The target is a type I restriction-modification DNA specificity domain-containing protein from Anaerotignum propionicum, possibly a single domain of it. Its site combines an exposed strand with neighboring loops and short helices, which an 80-residue minibinder meets with two strands and a helix.

Target: MLTLKSISSNGYIEKDLLEDYYATEKLNSNYISQKDDIIVRISSPYTAVLIDGTTEGFVISSYFTVIRSNKNKLLPEYLYWLLNNEETLKTIQKNNFGNILGSIRPQFFSDMEIFLLPLNEQQRISELNLLFMKEQKLLEDLKNEKKLKAKLVLEKYYGKMKGNR

Starting binder: DDDDDDDADDVFFFDIDAVGDDGKVRVSHIMPAPSRARLRALRRRLRALRASGGDPEEIRLLQARIDYYEEFRELAERRQ

Folding the sequences together gives this model.
């Protein structure tokens, strides 16, 4: 099940936090994530997440709204980037009368205006965004490895000093 | 008050068919407004959480869900 806990503030799905959900056989398919769905938190932070082949087939919590694009002229990856971009978040907050703790207004989605780049440019921005997100993930992993190394070095030194008695 | 069947949460859904030359999206499908009974059940749950001194973050999230639900109903009614 895709829950509020399973997404990061940066728009990643934390797969280790996905919850098992044993649904009845007759779930409406609208409750189930599909590849290229965009799910958006309706409460702050209004993070958008893109569903891929590893995150499809999960029940979607009602704390999200779902956006599906049927149009060949709008790439899901491009819309995903747009929804997480700072200008869009400011527009959402403006539509909430400046209340950053409030709910997104569903009218925001029905009234969206999208600057529609040519498909090749949409794809280019989306590919660059993916590369930047991968870079950010690698830097975070390196940071965590350096924290662990520092902890282990200090623990080894401390153990050595204690053992000299 | 009128308590209809309220067993399932609805997924709030926007289906985008097109983007116009002006950049405006065209939404072809919006999920039907959830029942009034469902909304009343959510409000009862919120009142119970507040009365029991429930987690403030849970209260905030449930309030936001109720507000979204109400606004979604209004939007769906206007598109008729």
């Amino acid at each position: 099940m895709l829950t509020l806990k399973s997404i990061s503030s940066n728009g990643y799905i934390e797969k280790d936090l996905l919850e098992d959900y044993y649904a009845t056989e007759k779930l409406n398919s609208n409750y189930i994530s599909q590849k290229d769905d965009i799910i958006v938190r309706i409460s702050s932070p209004y993070t958008a997440v893109l569903i891929d082949g590893t995150t499809e087939g999960f029940v979607i919590s009602s704390y999200f709204t779902v956006i599906r694009s049927n149009k060949n002229k709008l790439l899901p990856e491009y819309l995903y980037w747009l929804l997480n971009n700072e200008e869009t978040l400011k527009t959402i907050q403006k539509n909430n009368f400046g209340n950053i703790l409030g709910s997104i207004r569903p009218q925001f989605f029905s009234d969206m205006e999208i600057f529609l780049l040519p498909l090749n440019e949409q794809q280019r921005i989306s590919e660059l965004n993916l590369l930047f997100m991968k870079e950010q993930k690698l830097l975070e992993d390196l940071k965590n490895e350096k924290k662990l190394k520092a902890k282990l070095v200090l623990e080894k030194y401390y153990g050595k000093m204690k053992g000299n008695r | 008050d009128d308590d209809d069947d309220d067993d399932a949460d609805d997924v709030f859904f926007f289906d985008i068919d097109a983007v116009g030359d002006d950049g405006k999206v065209r939404v072809s499908h919006i999920m039907p407004a959830p029942s009034r009974a469902r909304l009343r059940a959510l409000r009862r749950r919120l009142r119970a959480l507040r009365a029991s001194g429930g987690d403030p973050e849970e209260i905030r999230l449930l309030q936001a869900r109720i507000d979204y639900y109400e606004e979604f109903r209004e939007l769906a009614e206007r598109r008729q």

All structures and binding effects here are predictions; nothing has been measured. Changes are always to the binder, and the partners they touch are always target residues.

## Mutant 1

Q: Asp17 grazes Asn70, Val25 packs on Ile114 and backbone-pairs with Met112, Leu61 contacts Leu4 and Tyr63, and Glu71 salt-bridges Arg105. What do D17Y, V25L, L61Q and E71N do?

A: The mutant scores below the starting design. The salt bridge and Met112 pairing vanish, and the pose shifts. Tyr17 takes up backbone bonds with Val66 and Arg68 while the binder's Phe12 loses its own, suggesting a slipped strand.

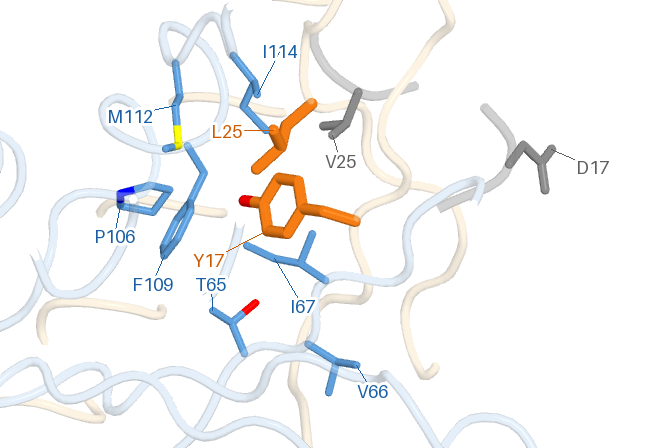
V25L and D17Y near Val66, Ile67, Phe109 and Met112, with the old binder laid onto the new pose (old side chains gray, new orange, target blue). Only one of the repeated predictions is pictured each time, with dashes for its possible hydrogen bonds; some don't hold up in repeat predictions, and the text doesn't count them.

## Mutant 2

Q: Val11 packs on Tyr31 and Val66, and Asp15 brushes Arg68. Arg65 and Tyr68 cover Ile42 and hydrogen-bond to Ser62 and Thr65, respectively. How do V11Y, D15E, R65G and Y68N fare?

A: Computed binding drops sharply, and no reliable pose emerges. Removing two large side chains probably uncovers Ile42, and glycine may weaken the helix.

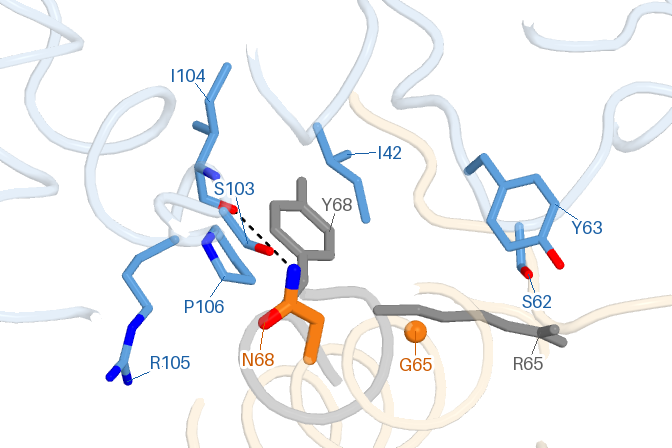
Y68N and R65G beside Ile42, Ser62, Tyr63 and Pro106.

## Mutant 3

Q: Asp6 has no steady partner, Phe13 lies on Val66 and Arg68, Val25 meets Met112 and Ile114, and Leu75 touches Pro106. What follows from D6Q, F13V, V25P and L75Y?

A: The mutant outperforms the start in silico and becomes the current lead. Val13 keeps both partners, while Pro25 gives up a backbone bond but adds packing on Ser110. Tyr75 reaches Gln107 and hydrogen-bonds to Ser110. Wider coverage of this target helix may help, though no change is isolated.

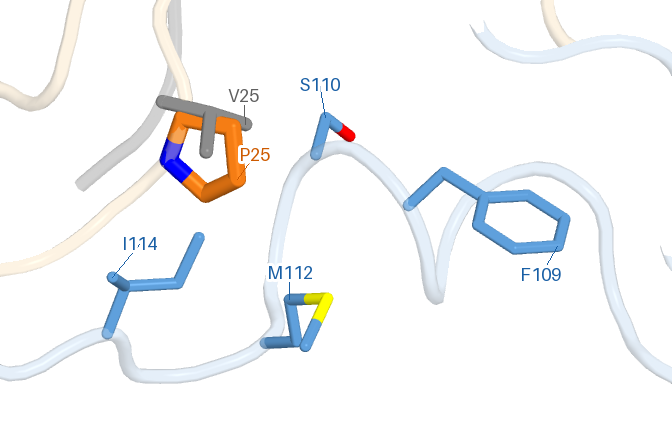
V25P among Phe109, Ser110, Met112 and Ile114.

## Mutant 4

Q: Asp9 bonds to Tyr31, Leu62 skims Tyr63, Tyr68 bonds to Thr65, and Glu71 rests on Pro106. What about D9Y, L62V, Y68I and E71Y?

A: The predicted effect is strongly negative, with no dependable pose. Isoleucine cannot replace the hydroxyl of the binder's Tyr68, one plausible cause.

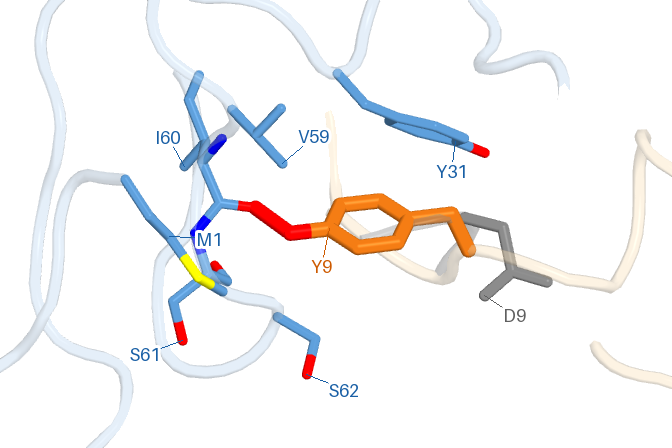
D9Y near Tyr31, Val59 and Ser62.

## Mutant 5

Q: Asp10 and Tyr69 graze Ser62, Phe12 bonds to Thr65 and Val66, and Val19 packs on Leu74, Ile114 and Leu116. Do D10E, F12M, V19L and Y69A help?

A: Computed binding goes down. Met12 preserves the backbone bonds, but Leu19 loses Leu74, so valine may fit this hydrophobic patch better.

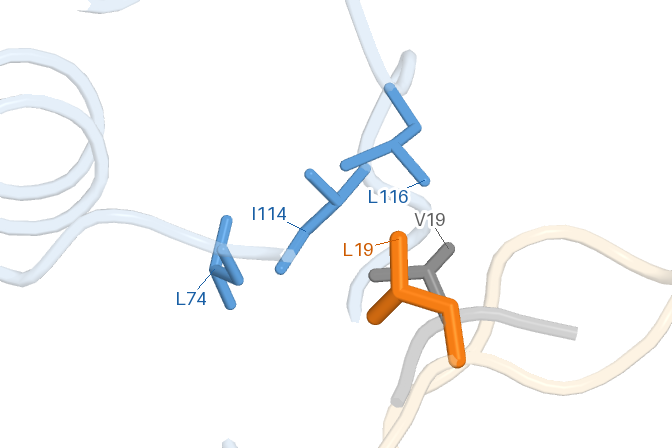
V19L against Leu74, Ile114 and Leu116.

## Mutant 6

Q: Asp10 and Arg45 lightly touch Ser62 and Tyr63, respectively. Phe72 and Tyr75 both pack on Pro106. How do D10S, R45N, F72H and Y75K compare?

A: They score far below the current lead, and placement is uncertain. More polar side chains probably cover the nonpolar ring of Pro106 less well.

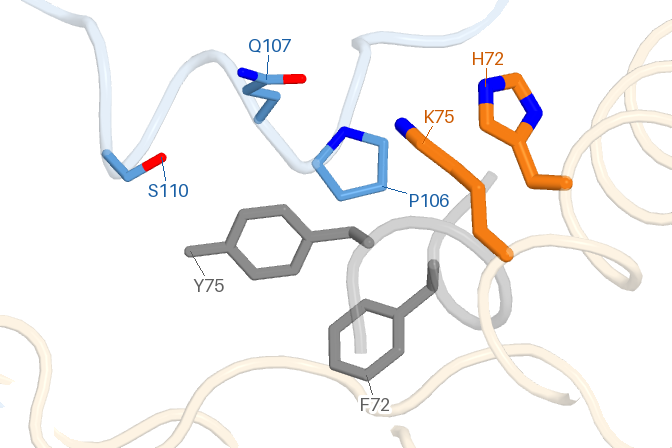
Y75K and F72H near Pro106, Gln107 and Ser110, with the mutant laid onto the earlier pose.

## Mutant 7

Q: Phe12 pairs with Val66, Asp15 brushes Arg68, and Gly23 pairs with Ile114. Arg60 bonds to the Ser44 backbone, close to the like-charged Arg41. What do F12L, D15G, G23A and R60H bring?

A: The mutant underperforms badly in silico. Leu12 keeps its pairing, but Ala23 and His60 lose their hydrogen bonds, which may outweigh any relief from charge repulsion.

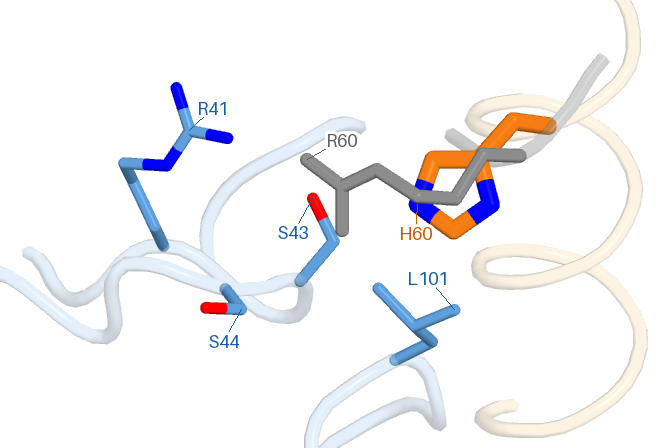
R60H near Arg41, Ser44 and Leu101.

## Mutant 8

Q: Asp7 bonds to Ser62, Arg65 packs on Ile42, Ser62 and Tyr63, and Glu71 and Tyr75 contact Pro106. What happens with D7F, R65I, E71N and Y75E?

A: Computed binding falls steeply, leaving no trustworthy pose. Glutamate removes the aromatic cover at position 75, and β-branched isoleucine may suit the helix poorly.

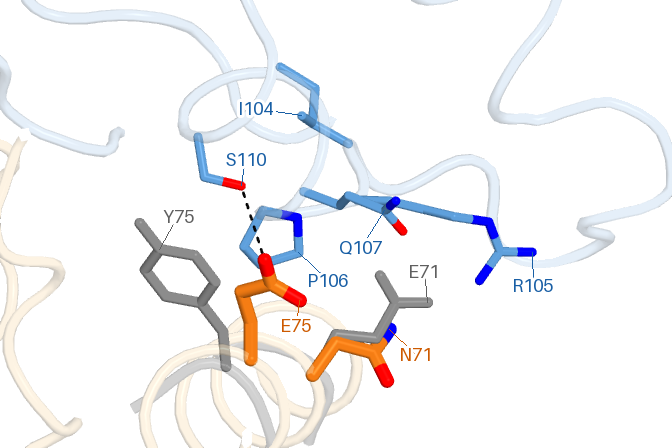
Y75E and E71N near Arg105, Pro106, Gln107 and Ser110.

## Mutant 9

Q: Asp5 grazes Met1, Asp10 grazes Tyr31, Gly23 pairs with Ile114, and Arg78 bonds to Gln107. Where do D5H, D10N, G23A and R78G land?

A: They score well below the current lead. The pose moves, Gly78 loses Gln107, and Ala23 again fails to pair with Ile114. That pairing may need glycine's backbone freedom.

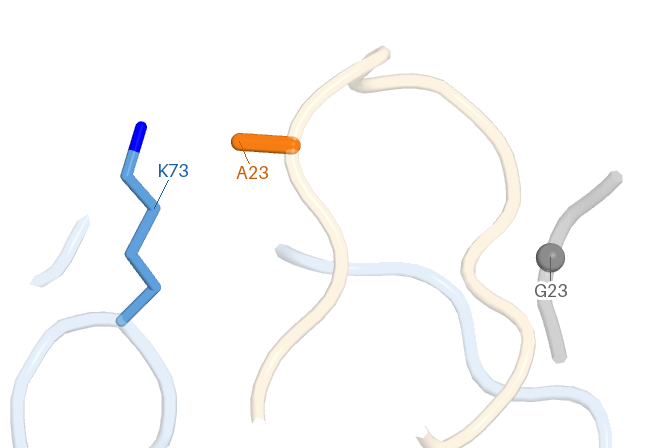
G23A near Lys73, with the old binder laid onto the new pose.

## Mutant 10

Q: Phe14 pairs with Val66 and Arg68 and packs on Ile67, Pro106 and Phe109. Asp5 skims Met1, Arg65 covers Ile42, and Glu71 meets Pro106. What results from D5E, F14L, R65L and E71D?

A: The predicted effect is heavily negative, and the binder finds no convincing position. Leucine may underfill the hydrophobic space that held the phenyl ring.

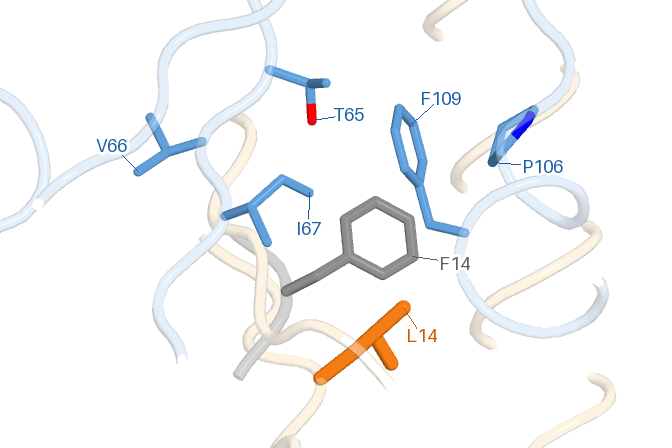
F14L near Ile67, Pro106 and Phe109, with the mutant laid onto the earlier pose.

## Mutant 11

Q: Phe14 sits against Phe109, Ala18 brushes Lys73, Val19 packs on Leu74, Ile114 and Leu116, and Arg45 grazes Tyr63. How do F14L, A18L, V19T and R45N perform?

A: Computed binding goes down a long way. Leu18 reaches Ile114, but Leu14 and Thr19 lose steady contact, and the binder's Ile16 unpairs from Arg68 and Asn70. Weaker hydrophobic anchoring probably loosens the strand.

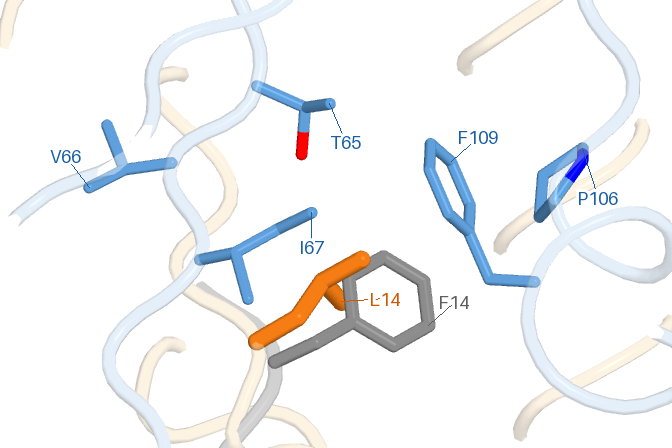
F14L beside Val66, Ile67, Pro106 and Phe109.

## Mutant 12

Q: Val13 lies on Val66 and Arg68, Pro25 on Met112 and Ile114, and Arg65 and Tyr68 on Ile42. What is the effect of V13M, P25N, R65I and Y68M?

A: In silico the mutant greatly underperforms, without a credible pose. Like asparagine and isoleucine before it, methionine lacks the ring and hydroxyl that seem to suit position 68.

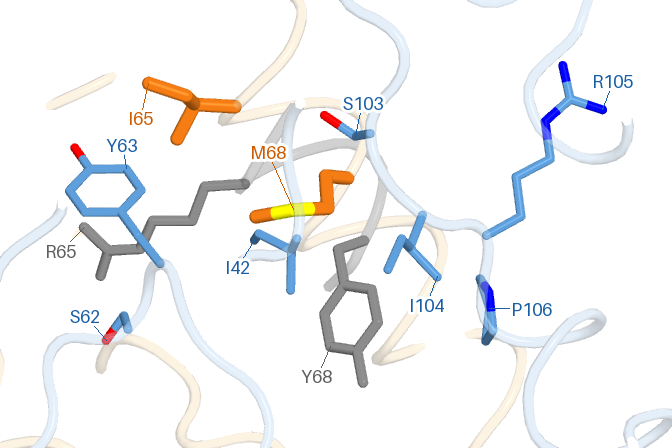
Y68M and R65I near Ile42, Tyr63, Ile104 and Pro106.

## Mutant 13

Q: Asp5 grazes Met1, Lys24 contacts Asp111, Ala64 nestles against Ser43 and Ser103, and Arg65 covers Ile42. What comes of D5Q, K24T, A64Y and R65L?

A: The mutant scores far below the current lead and cannot be placed reliably. Tyrosine may be too bulky for alanine's niche.

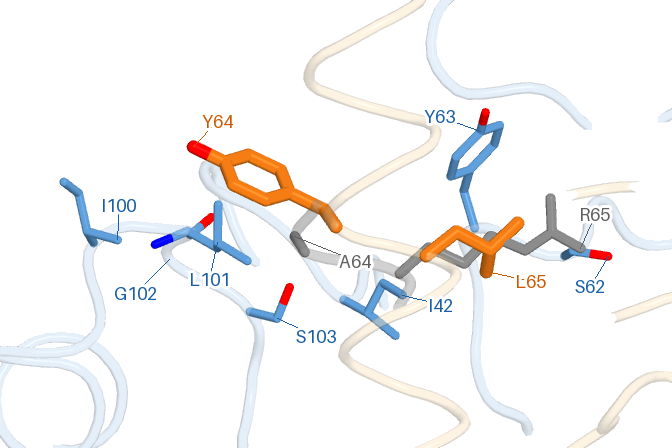
A64Y and R65L near Ile42, Tyr63, Leu101 and Ser103.

## Mutant 14

Q: Asp9 bonds to Tyr31, Met31 touches Asn30, Arg65 packs on Ile42, Ser62 and Tyr63, and Asp67 skims Ser103. What do D9V, M31V, R65L and D67N yield?

A: Computed binding goes up, making this the current lead. Val9 packs on Val59, while Val31 and Asn67 make only glancing contact. Leu65 keeps arginine's partners without its charge, plausibly suiting this largely hydrophobic patch. Credit is shared, but the earlier R65L mutants probably suffer from their other changes.

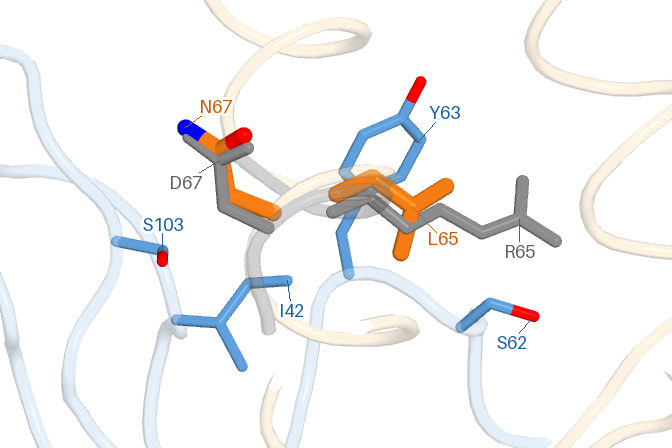
R65L and D67N near Ile42, Ser62, Tyr63 and Ser103.

## Mutant 15

Q: Asp15 brushes Arg68, Leu62 brushes Tyr63, and Glu71 and Phe72 pack on Pro106. How do D15R, L62M, E71K and F72Q turn out?

A: The predicted effect is strongly negative. Lys71 and Gln72 still touch Pro106, and Arg15 packs on Arg68, so contacts alone explain little. New positive charges near the target's Arg68 and Arg105 may be repelled.

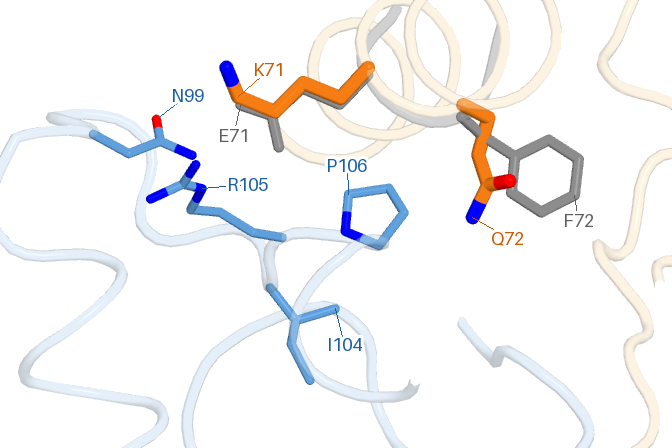
E71K and F72Q near Arg105 and Pro106.

## What the target favors

Mutant 14 is the best design, scoring far above the start with a confidently predicted interface. It carries D6Q, F13V, V25P and L75Y, plus D9V, M31V, R65L and D67N.

Final binder: DDDDDQDAVDVFVFDIDAVGDDGKPRVSHIVPAPSRARLRALRRRLRALRASGGDPEEIRLLQALINYYEEFREYAERRQ

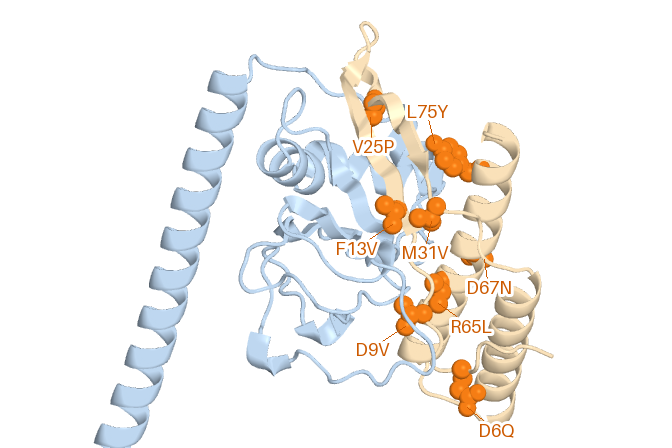
The final complex, with the target pale blue, the binder pale orange and changed side chains as orange spheres.

Although changes come in groups, the predictions favor binder residues 12, 14 and 16 backbone-pairing with the target's Val66, Arg68 and Asn70. Phe14 and Val19 supply hydrophobic anchors, and Gly23 pairs with Ile114. On the binder's helix, they favor small Ala64, leucine at 65 over Ile42, Tyr68 bonding to Thr65, and aromatic Phe72 and Tyr75 over Pro106.

They disfavor shrinking those aromatic side chains or swapping them for nonaromatic polar ones, adding bulk at 23 or 64, and placing positive charge at 15 and 71.